# Reading a minibinder interface on the PNKP phosphatase domain protein

The target is a polynucleotide kinase PNKP phosphatase domain-containing protein from Aeromicrobium, or possibly one domain of it.

Target sequence: MSESRPAVLFDLDGTLCDTRSIEHLVTGDEPDYRAFHAASARCPADPVVAEAARAAHREGRAVVIVSSREFIWRDLTMDWLVSHEIPYDGLYLRYSSDFRPAAVVKAELLGHVREDGFRPVAAWENHDAILDLWRESGIAEVHDARVESAQSP

Starting minibinder: MLRERVREALREEFEANGIDKREQEIAYDAVFALVRALEASDSGLSDDEKMEIIRGKIQQIIDEAKAAQ

Predicted complex (target, then binder):
Amino acid sequence: MSESRPAVLFDLDGTLCDTRSIEHLVTGDEPDYRAFHAASARCPADPVVAEAARAAHREGRAVVIVSSREFIWRDLTMDWLVSHEIPYDGLYLRYSSDFRPAAVVKAELLGHVREDGFRPVAAWENHDAILDLWRESGIAEVHDARVESAQSP
Amino acid sequence: MLRERVREALREEFEANGIDKREQEIAYDAVFALVRALEASDSGLSDDEKMEIIRGKIQQIIDEAKAAQ
Repeated sequence: MSESRPAVLFDLDGTLCDTRSIEHLVTGDEPDYRAFHAASARCPADPVVAEAARAAHREGRAVVIVSSREFIWRDLTMDWLVSHEIPYDGLYLRYSSDFRPAAVVKAELLGHVREDGFRPVAAWENHDAILDLWRESGIAEVHDARVESAQSP
Repeated sequence: MLRERVREALREEFEANGIDKREQEIAYDAVFALVRALEASDSGLSDDEKMEIIRGKIQQIIDEAKAAQ
């Protein structure tokens, strides 16, 4: 059996994980991504996006996390997902020393997601370039978390 | 602290041994399962003692990953 499983893609930082309180660590002249990712362990889940992930799981869709967060934070990321009771069937991260733009990284990760037997049918994301990527990649239902989350005004 | 030392050790071993991306994922998860177990135990072990146990596990997993490549 090689049937693909319908999946919902979730971005992490700024989408599933509400990182607004720590965005200052990476928006200045000297961004500190190590501090940002360490601090993200204390950030809350967005309740709207978290419920979307839980609903997808209850409906039998795979929950697949796709993030440009570097792989070295995988342990922290898994702990965070568990502590916030986010079900997930896949976790795809930027590999170490990969300095390419997030859109390039996530395009590659989507290939891995599909190779692993997932068929993305929906996605949640907060960056225009990635939203465009998902729409161009045949994902029919693309949610802009800046509009559709608790983080939206 | 302990987790930072473990992350650094894994990065060094992956680079030194040319471990492919998917094997890195398996190794990372197996090692951090042990790390979580040691953190949860009331063993009285120092971070240095825990790190010694973890390095042994890292070496075992790296050897297995190299054999699979």

Every structure here is a computer model, and every effect on binding is predicted from those models rather than measured.

## The contacts with target Glu70 and Asp116

Round 1 applies p.Arg11Lys/p.Arg22Glu to the starting design, our first reference, and computed binding goes down sharply. In the reference, binder Arg11 on helix 1 forms a salt bridge with target Glu70 and rests against Ile72, while binder Arg22 on helix 2 pairs with target Asp116. The variant has no reliable pose from which to read new contacts. Glutamate facing Asp116 would turn attraction into repulsion, but this round cannot separate the swaps.

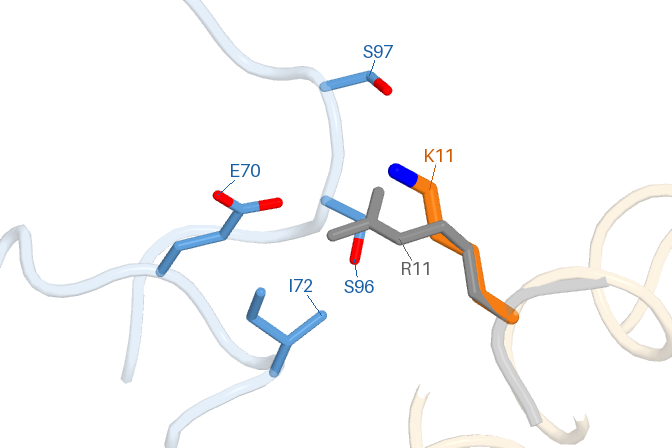
The p.Arg11Lys swap is laid onto the reference pose, with the old side chain gray, the new one orange, and target Glu70, Ile72, Ser96 and Ser97 blue. In every panel, a dashed line is a polar contact in that particular model; some don't hold up in repeat predictions, and the text doesn't count them.

With p.Arg11Asn in round 2, computed binding goes down. Asparagine makes a hydrogen bond to target Ser96 and removes a positive charge from the vicinity of target Arg34, but it gives up Glu70 and Ile72. The short polar side chain apparently offers less than it loses, and the starting design remains the reference.

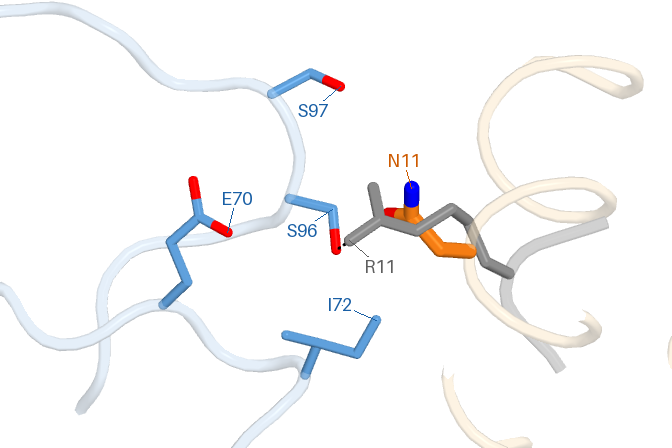
Binder p.Arg11Asn is shown with target Glu70, Ile72, Ser96 and Ser97.

## Helix 2 and the target surface from Phe71 to Asp79

Round 3 combines p.Arg3Asn/p.Glu25Thr/p.Tyr28Asn, and computed binding goes far down. Binder Arg3, on helix 1, normally bridges to target Asp75 and Asp79. On helix 2, Glu25 lies against target Phe71, and Tyr28 covers target Phe71, Ile72, Arg74 and Asp75, hydrogen bonding to Asp75 and the Ile72 backbone. With all these side chains shortened, the binder cannot be placed with confidence, and no single swap can take the blame.

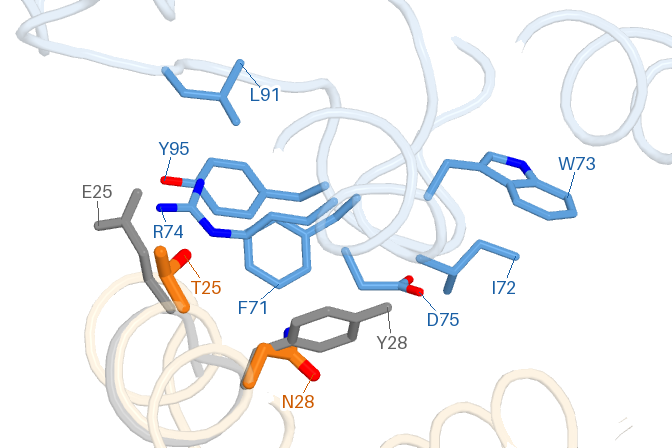
The p.Tyr28Asn and p.Glu25Thr swaps are overlaid on the reference pose near target Phe71, Ile72, Arg74 and Asp75.

In round 4 the swap is p.Tyr28His, and computed binding goes up, making this the new reference. Histidine keeps the packing against target Phe71, Arg74 and Asp75, lets go of Ile72, and directs its hydrogen bond to the Asp75 backbone. A compact ring with polar nitrogens may fit this partly aromatic, partly charged surface more comfortably. Notice that touching more of the target is not automatically better.

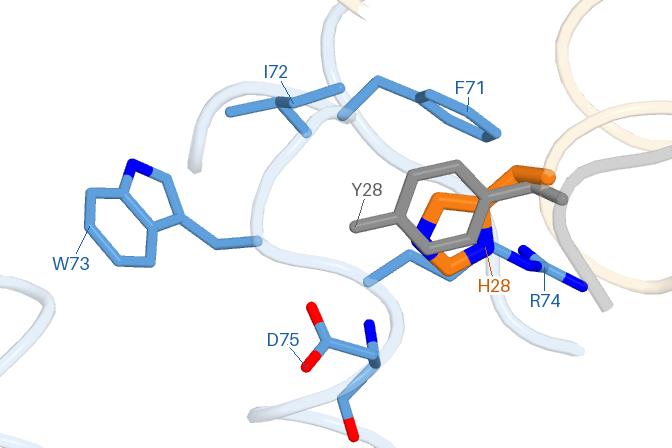
Binder p.Tyr28His appears against the target stretch from Phe71 to Asp75.

Round 5 tries p.His28Ile, which sends computed binding steeply down. No dependable pose replaces the histidine's arrangement against target Phe71, Arg74 and Asp75. Isoleucine branches close to the backbone and its side chain cannot hydrogen bond, so the site probably needs a flat shape, some polarity, or both.

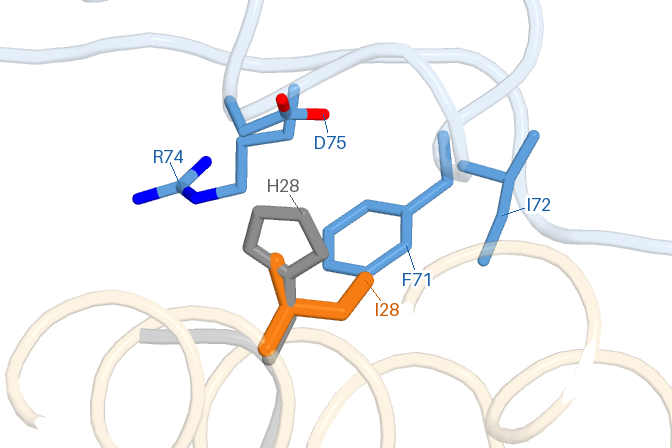
The p.His28Ile swap is placed on the reference pose beside target Phe71, Ile72, Arg74 and Asp75.

The pair p.Glu15Gly/p.Phe32Tyr takes computed binding down in round 6. Binder Glu15, on helix 1, only grazes target Ser97, and glycine makes no lasting contact. At binder position 32, either ring lies against target Asp75. The contacts therefore explain little. Glycine may loosen the helix, or the added hydroxyl may be awkward to accommodate, but neither idea is tested alone.

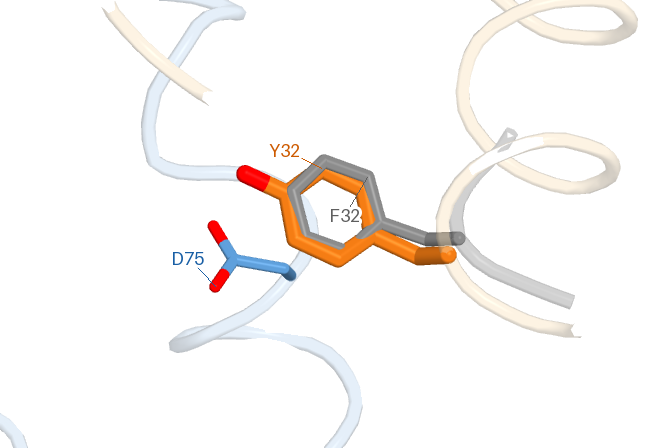
Binder p.Phe32Tyr is drawn with target Asp75.

Round 7 introduces p.Asp29Trp, and computed binding goes down a long way. Aspartate both touches target Arg74 and pairs with its charge, whereas tryptophan only touches it. The effects also spread. Binder Leu10 and Phe14 meet target Ile72 as binder Arg11 leaves it, His28 moves its hydrogen bond from the target backbone at Asp75 to that at Ile72, and Arg22 loses target Asp116. A bulky neutral ring seems to cost a salt bridge and disturb the wider fit.

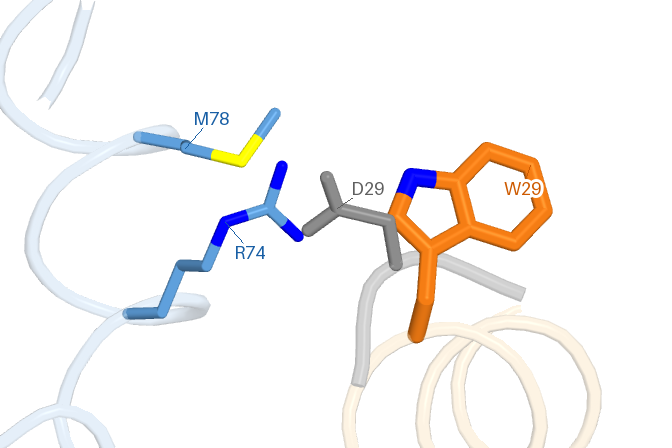
Binder p.Asp29Trp sits beside target Arg74 and Met78.

After p.Arg36Leu in round 8, computed binding goes down heavily. Binder Arg36, further along helix 2, forms a salt bridge with target Asp79 and a hydrogen bond to the Asp75 backbone. A leucine side chain can do neither, and the variant's placement is uncertain. This suggests that arginine's reach and polar tip matter here.

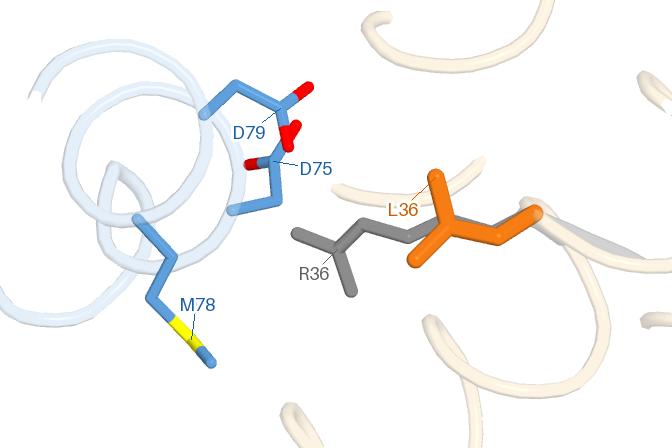
The p.Arg36Leu swap is superimposed on the reference pose with target Asp75, Met78 and Asp79.

## Charged side chains on both helices, and the ring at binder position 28

Round 9 tests p.Arg3Lys/p.Lys21Trp/p.Arg22Met, and computed binding goes sharply down. Lys3 only brushes target Asp75 and Asp79, where arginine made salt bridges, and Met22 loses target Asp116. Binder Lys21, on helix 2, touches target Tyr95 and pairs with Glu108, though it lies near target Arg100. Tryptophan gives up that pairing, keeps Tyr95, and adds packing with target Phe71 and His112, plus a hydrogen bond to the latter.

Elsewhere, binder Phe14, Glu15 and Gln24 gain contacts around target Ser96 and Ser97, but His28 leaves target Phe71 and Arg36 loses its bonds to target Asp75 and Asp79. The likely lesson is that the new packing does not repay the lost charge pairs, although each swap's share is unknown.

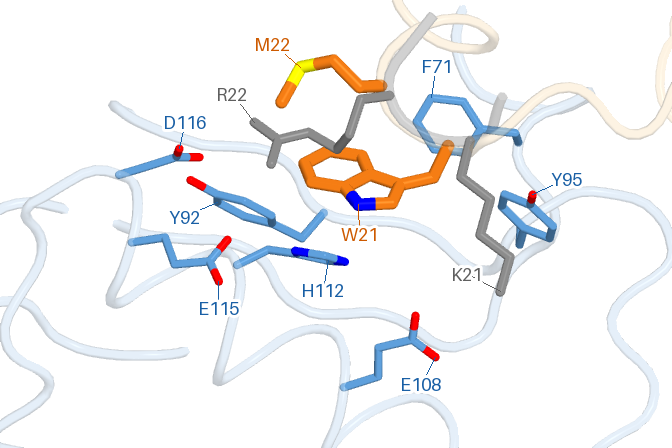
Binder p.Lys21Trp and p.Arg22Met are shown among target Phe71, Tyr95, Glu108, His112 and Asp116.

In round 10, p.Arg7Glu drives computed binding far down. Binder Arg7, on helix 1, lies along target Ile72 and Trp73 and forms a salt bridge with Asp75. The variant yields no trustworthy pose. Glutamate is shorter and would bring a negative charge toward Asp75, plausibly spoiling both roles.

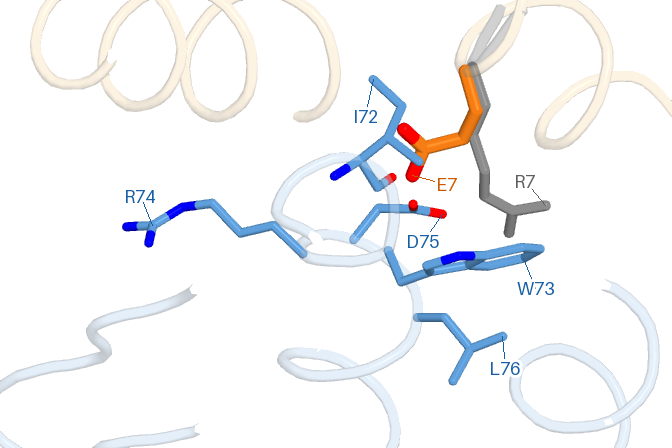
The p.Arg7Glu swap is laid over the reference pose near target Ile72, Trp73 and Asp75.

Round 11 makes p.Arg11Lys by itself, and computed binding goes up, so the reference now carries Lys11 and His28. Lysine keeps the salt bridge to target Glu70 and the packing against Ile72, leaving the gain unexplained by contacts. In hindsight, p.Arg22Glu becomes the likelier cause of the drop in round 1, though that design still had Tyr28.

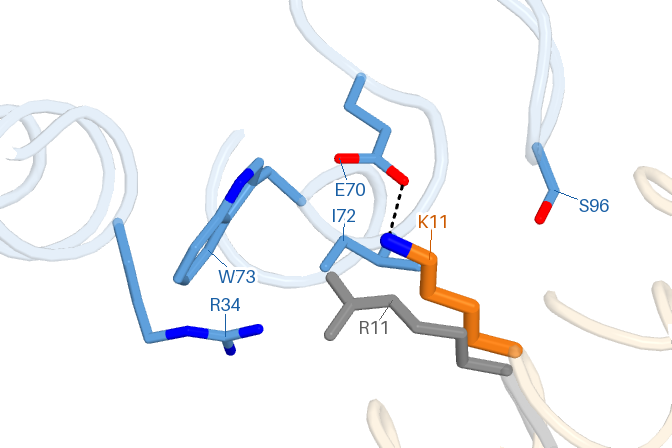
Binder p.Arg11Lys appears with target Arg34, Glu70, Ile72, Trp73 and Ser96.

For p.His28Val in round 12, computed binding goes down steeply. The reference histidine nestles against target Phe71, Arg74 and Asp75, while the valine design has no convincing placement. Valine resembles a smaller isoleucine, so this strengthens the inference that a branched aliphatic group cannot stand in for the ring.

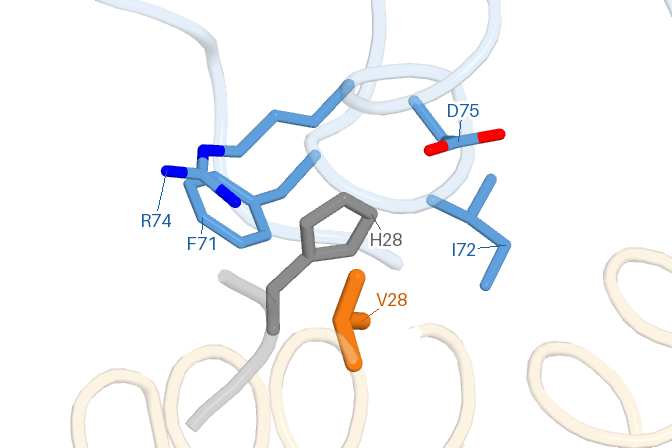
Binder p.His28Val is drawn beside target Phe71, Ile72, Arg74 and Asp75.

Round 13 brings p.Arg22Tyr, and computed binding goes down. The salt bridge to target Asp116 dwindles to a glancing contact. Binder Asp29 also stops packing against target Arg74, and binder Lys21 is no longer close to target Arg100. Relief of that like-charge encounter appears too little to offset the losses, consistent with Asp116 favoring a positive partner.

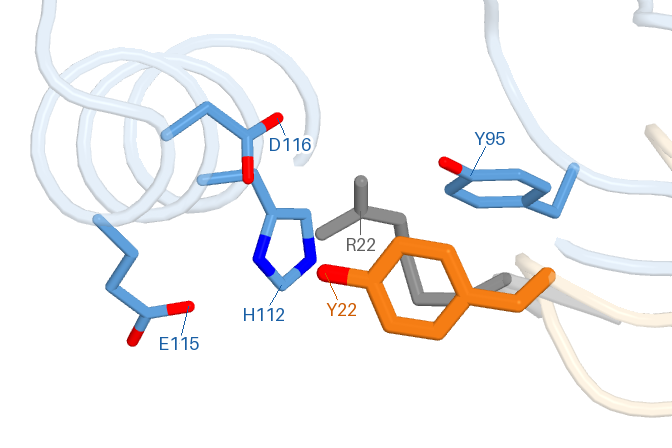
Binder p.Arg22Tyr is shown near target Tyr95, His112, Glu115 and Asp116.

## The target loop of Phe71, Ile72 and Trp73

Round 14 combines p.Lys11Leu/p.Glu25Ile/p.Ser41Ala, and computed binding goes up; all three swaps enter the reference. Leu11 gives up the salt bridge to target Glu70 and only skims Ile72 and Ser96. Ile25 rests on target Phe71, as glutamate did, and binder position 41, in a loop, has no persistent contact before or after. Binder Asp29 shifts its packing from target Arg74 to Met78.

A hydrocarbon side chain should suit the Phe71 ring better than a carboxylate, which is costly to remove from water. That makes Ile25 a plausible contributor, but no variant isolates it. We do learn that the Glu70 salt bridge is dispensable in this combination.

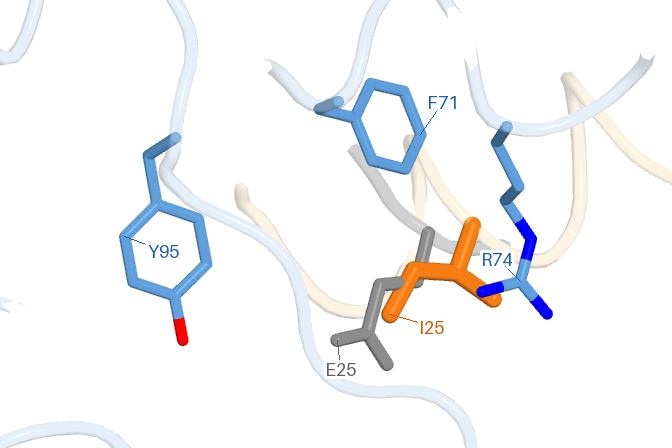
Binder p.Glu25Ile appears with target Phe71, Arg74 and Tyr95.

With p.Glu4Trp/p.Glu8Lys in round 15, computed binding goes up, and the reference takes both helix 1 swaps. Binder Glu4 had a salt bridge with target Arg34; tryptophan instead spreads across Arg34, Ile72 and Trp73. Binder Arg7 also gains packing against target Asp75. The broad indole ring plausibly suits the nonpolar loop and the neighboring arginine. Position 8 makes no stable target contact in either design, but its charge reversal could still contribute, so the credit belongs to the pair.

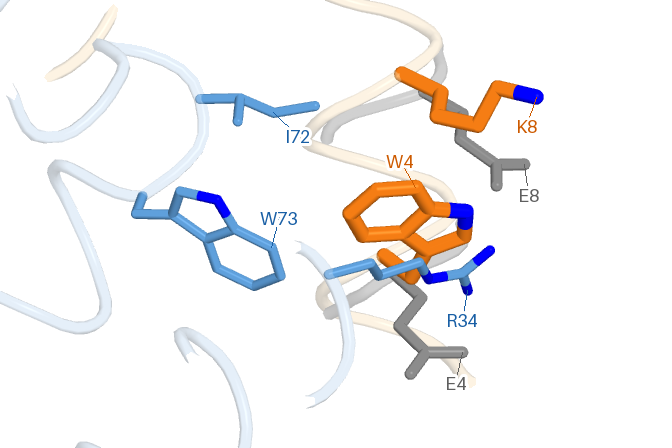
Binder p.Glu4Trp and p.Glu8Lys are shown with target Arg34, Ile72 and Trp73.

## The partners of target Arg74 and Asp75

Round 16 tries p.Asp29Leu, and computed binding goes far down. The reference aspartate pairs with target Arg74 and touches Met78, while the leucine design cannot be reliably positioned. Leucine might suit methionine, but it cannot answer arginine's charge. Together with the tryptophan result, this points to the missing carboxylate more than to bulk alone.

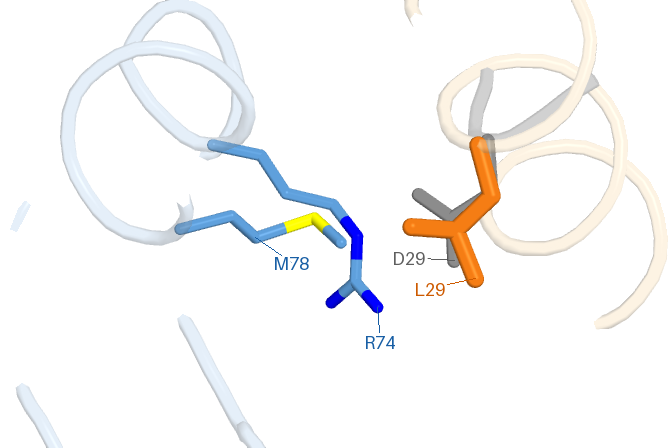
The p.Asp29Leu swap is overlaid on the reference pose beside target Arg74 and Met78.

In round 17, p.Arg7Val brings computed binding sharply down. Binder Arg7 lies against target Ile72, Trp73 and Asp75 and pairs with the Asp75 charge. No credible pose emerges with valine, which is neutral and probably too short to span that surface.

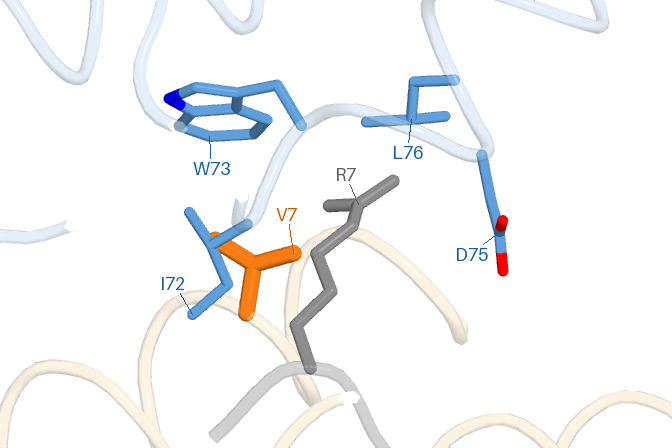
The p.Arg7Val swap is set on the reference pose with target Ile72, Trp73, Asp75 and Leu76.

Round 18 makes p.Arg7Phe, and computed binding goes down by a wide margin. Phenylalanine could in principle take over the packing against target Ile72 and Trp73, but not the salt bridge to Asp75, and the pose is again unresolved. Acidic, small aliphatic and aromatic replacements all fare badly, suggesting a need for length and positive charge together.

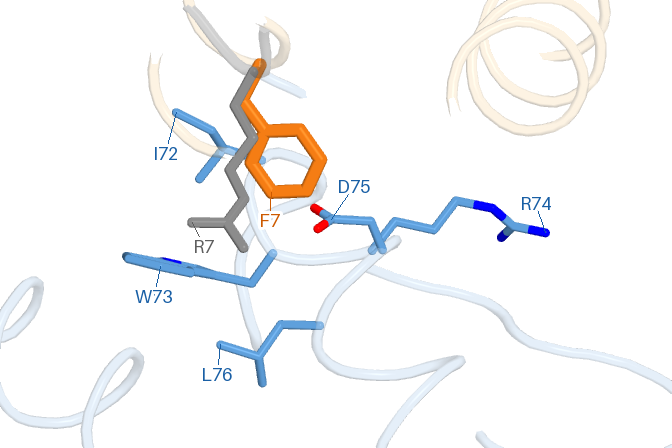
The p.Arg7Phe swap is laid onto the reference pose along target Ile72 to Leu76.

The swaps in round 19 are p.Ile25Val/p.Asp29Tyr, and computed binding goes down heavily. The binder adopts a different pose. Position 25 leaves target Phe71 for Met78 and Leu91, while position 29 leaves target Arg74 and Met78 for Phe71 and Tyr95. Losing the Arg74 salt bridge fits the other results at position 29, though valine may share responsibility.

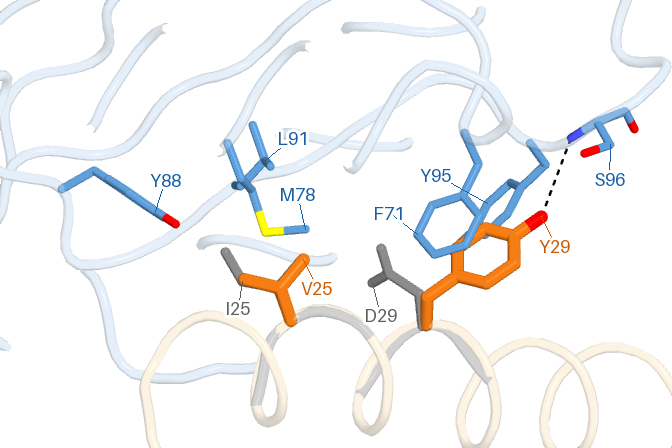
Binder p.Asp29Tyr and p.Ile25Val are shown with the old binder laid onto the new pose, near target Phe71, Met78, Leu91 and Tyr95.

## The whole interface

The best design is the reference from round 15, carrying p.Glu4Trp/p.Glu8Lys/p.Arg11Leu/p.Glu25Ile/p.Tyr28His/p.Ser41Ala. Its computed binding is far above that of the start, and its interface is predicted with confidence.

Final sequence: MLRWRVRKALLEEFEANGIDKREQIIAHDAVFALVRALEAADSGLSDDEKMEIIRGKIQQIIDEAKAAQ

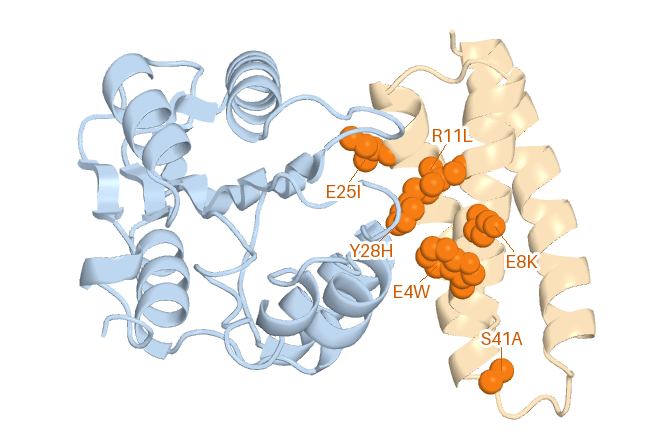
The final complex has the target in pale blue and the binder in pale orange, with side chains that differ from the start as orange spheres.

The predictions favor a binder that matches the charges of target Arg74, Asp75 and Asp79. Single swaps give the clearest support for long, positive Arg7 and Arg36 and for acidic Asp29. Binder Arg22 also seems to need its charge, and it pairs with target Glu115 and Asp116 in the final model. Binder Arg3 and Lys21 add salt bridges, though they change only in combinations. At binder position 28, a small polar ring is favored: histidine does better than tyrosine and far better than isoleucine or valine.

Over the target loop from Phe71 to Trp73, the predictions lean toward nonpolar cover from binder Trp4, Ile25 and Leu11, the last of which lies against target Phe71 and Ile72 in the final model. Each arrives with other swaps, so its individual worth is less certain. The predictions argue against placing acids opposite the target's aspartates, putting branched aliphatic residues at position 28, or trading the charge pairs at binder positions 7, 22, 29 and 36 for hydrophobic bulk.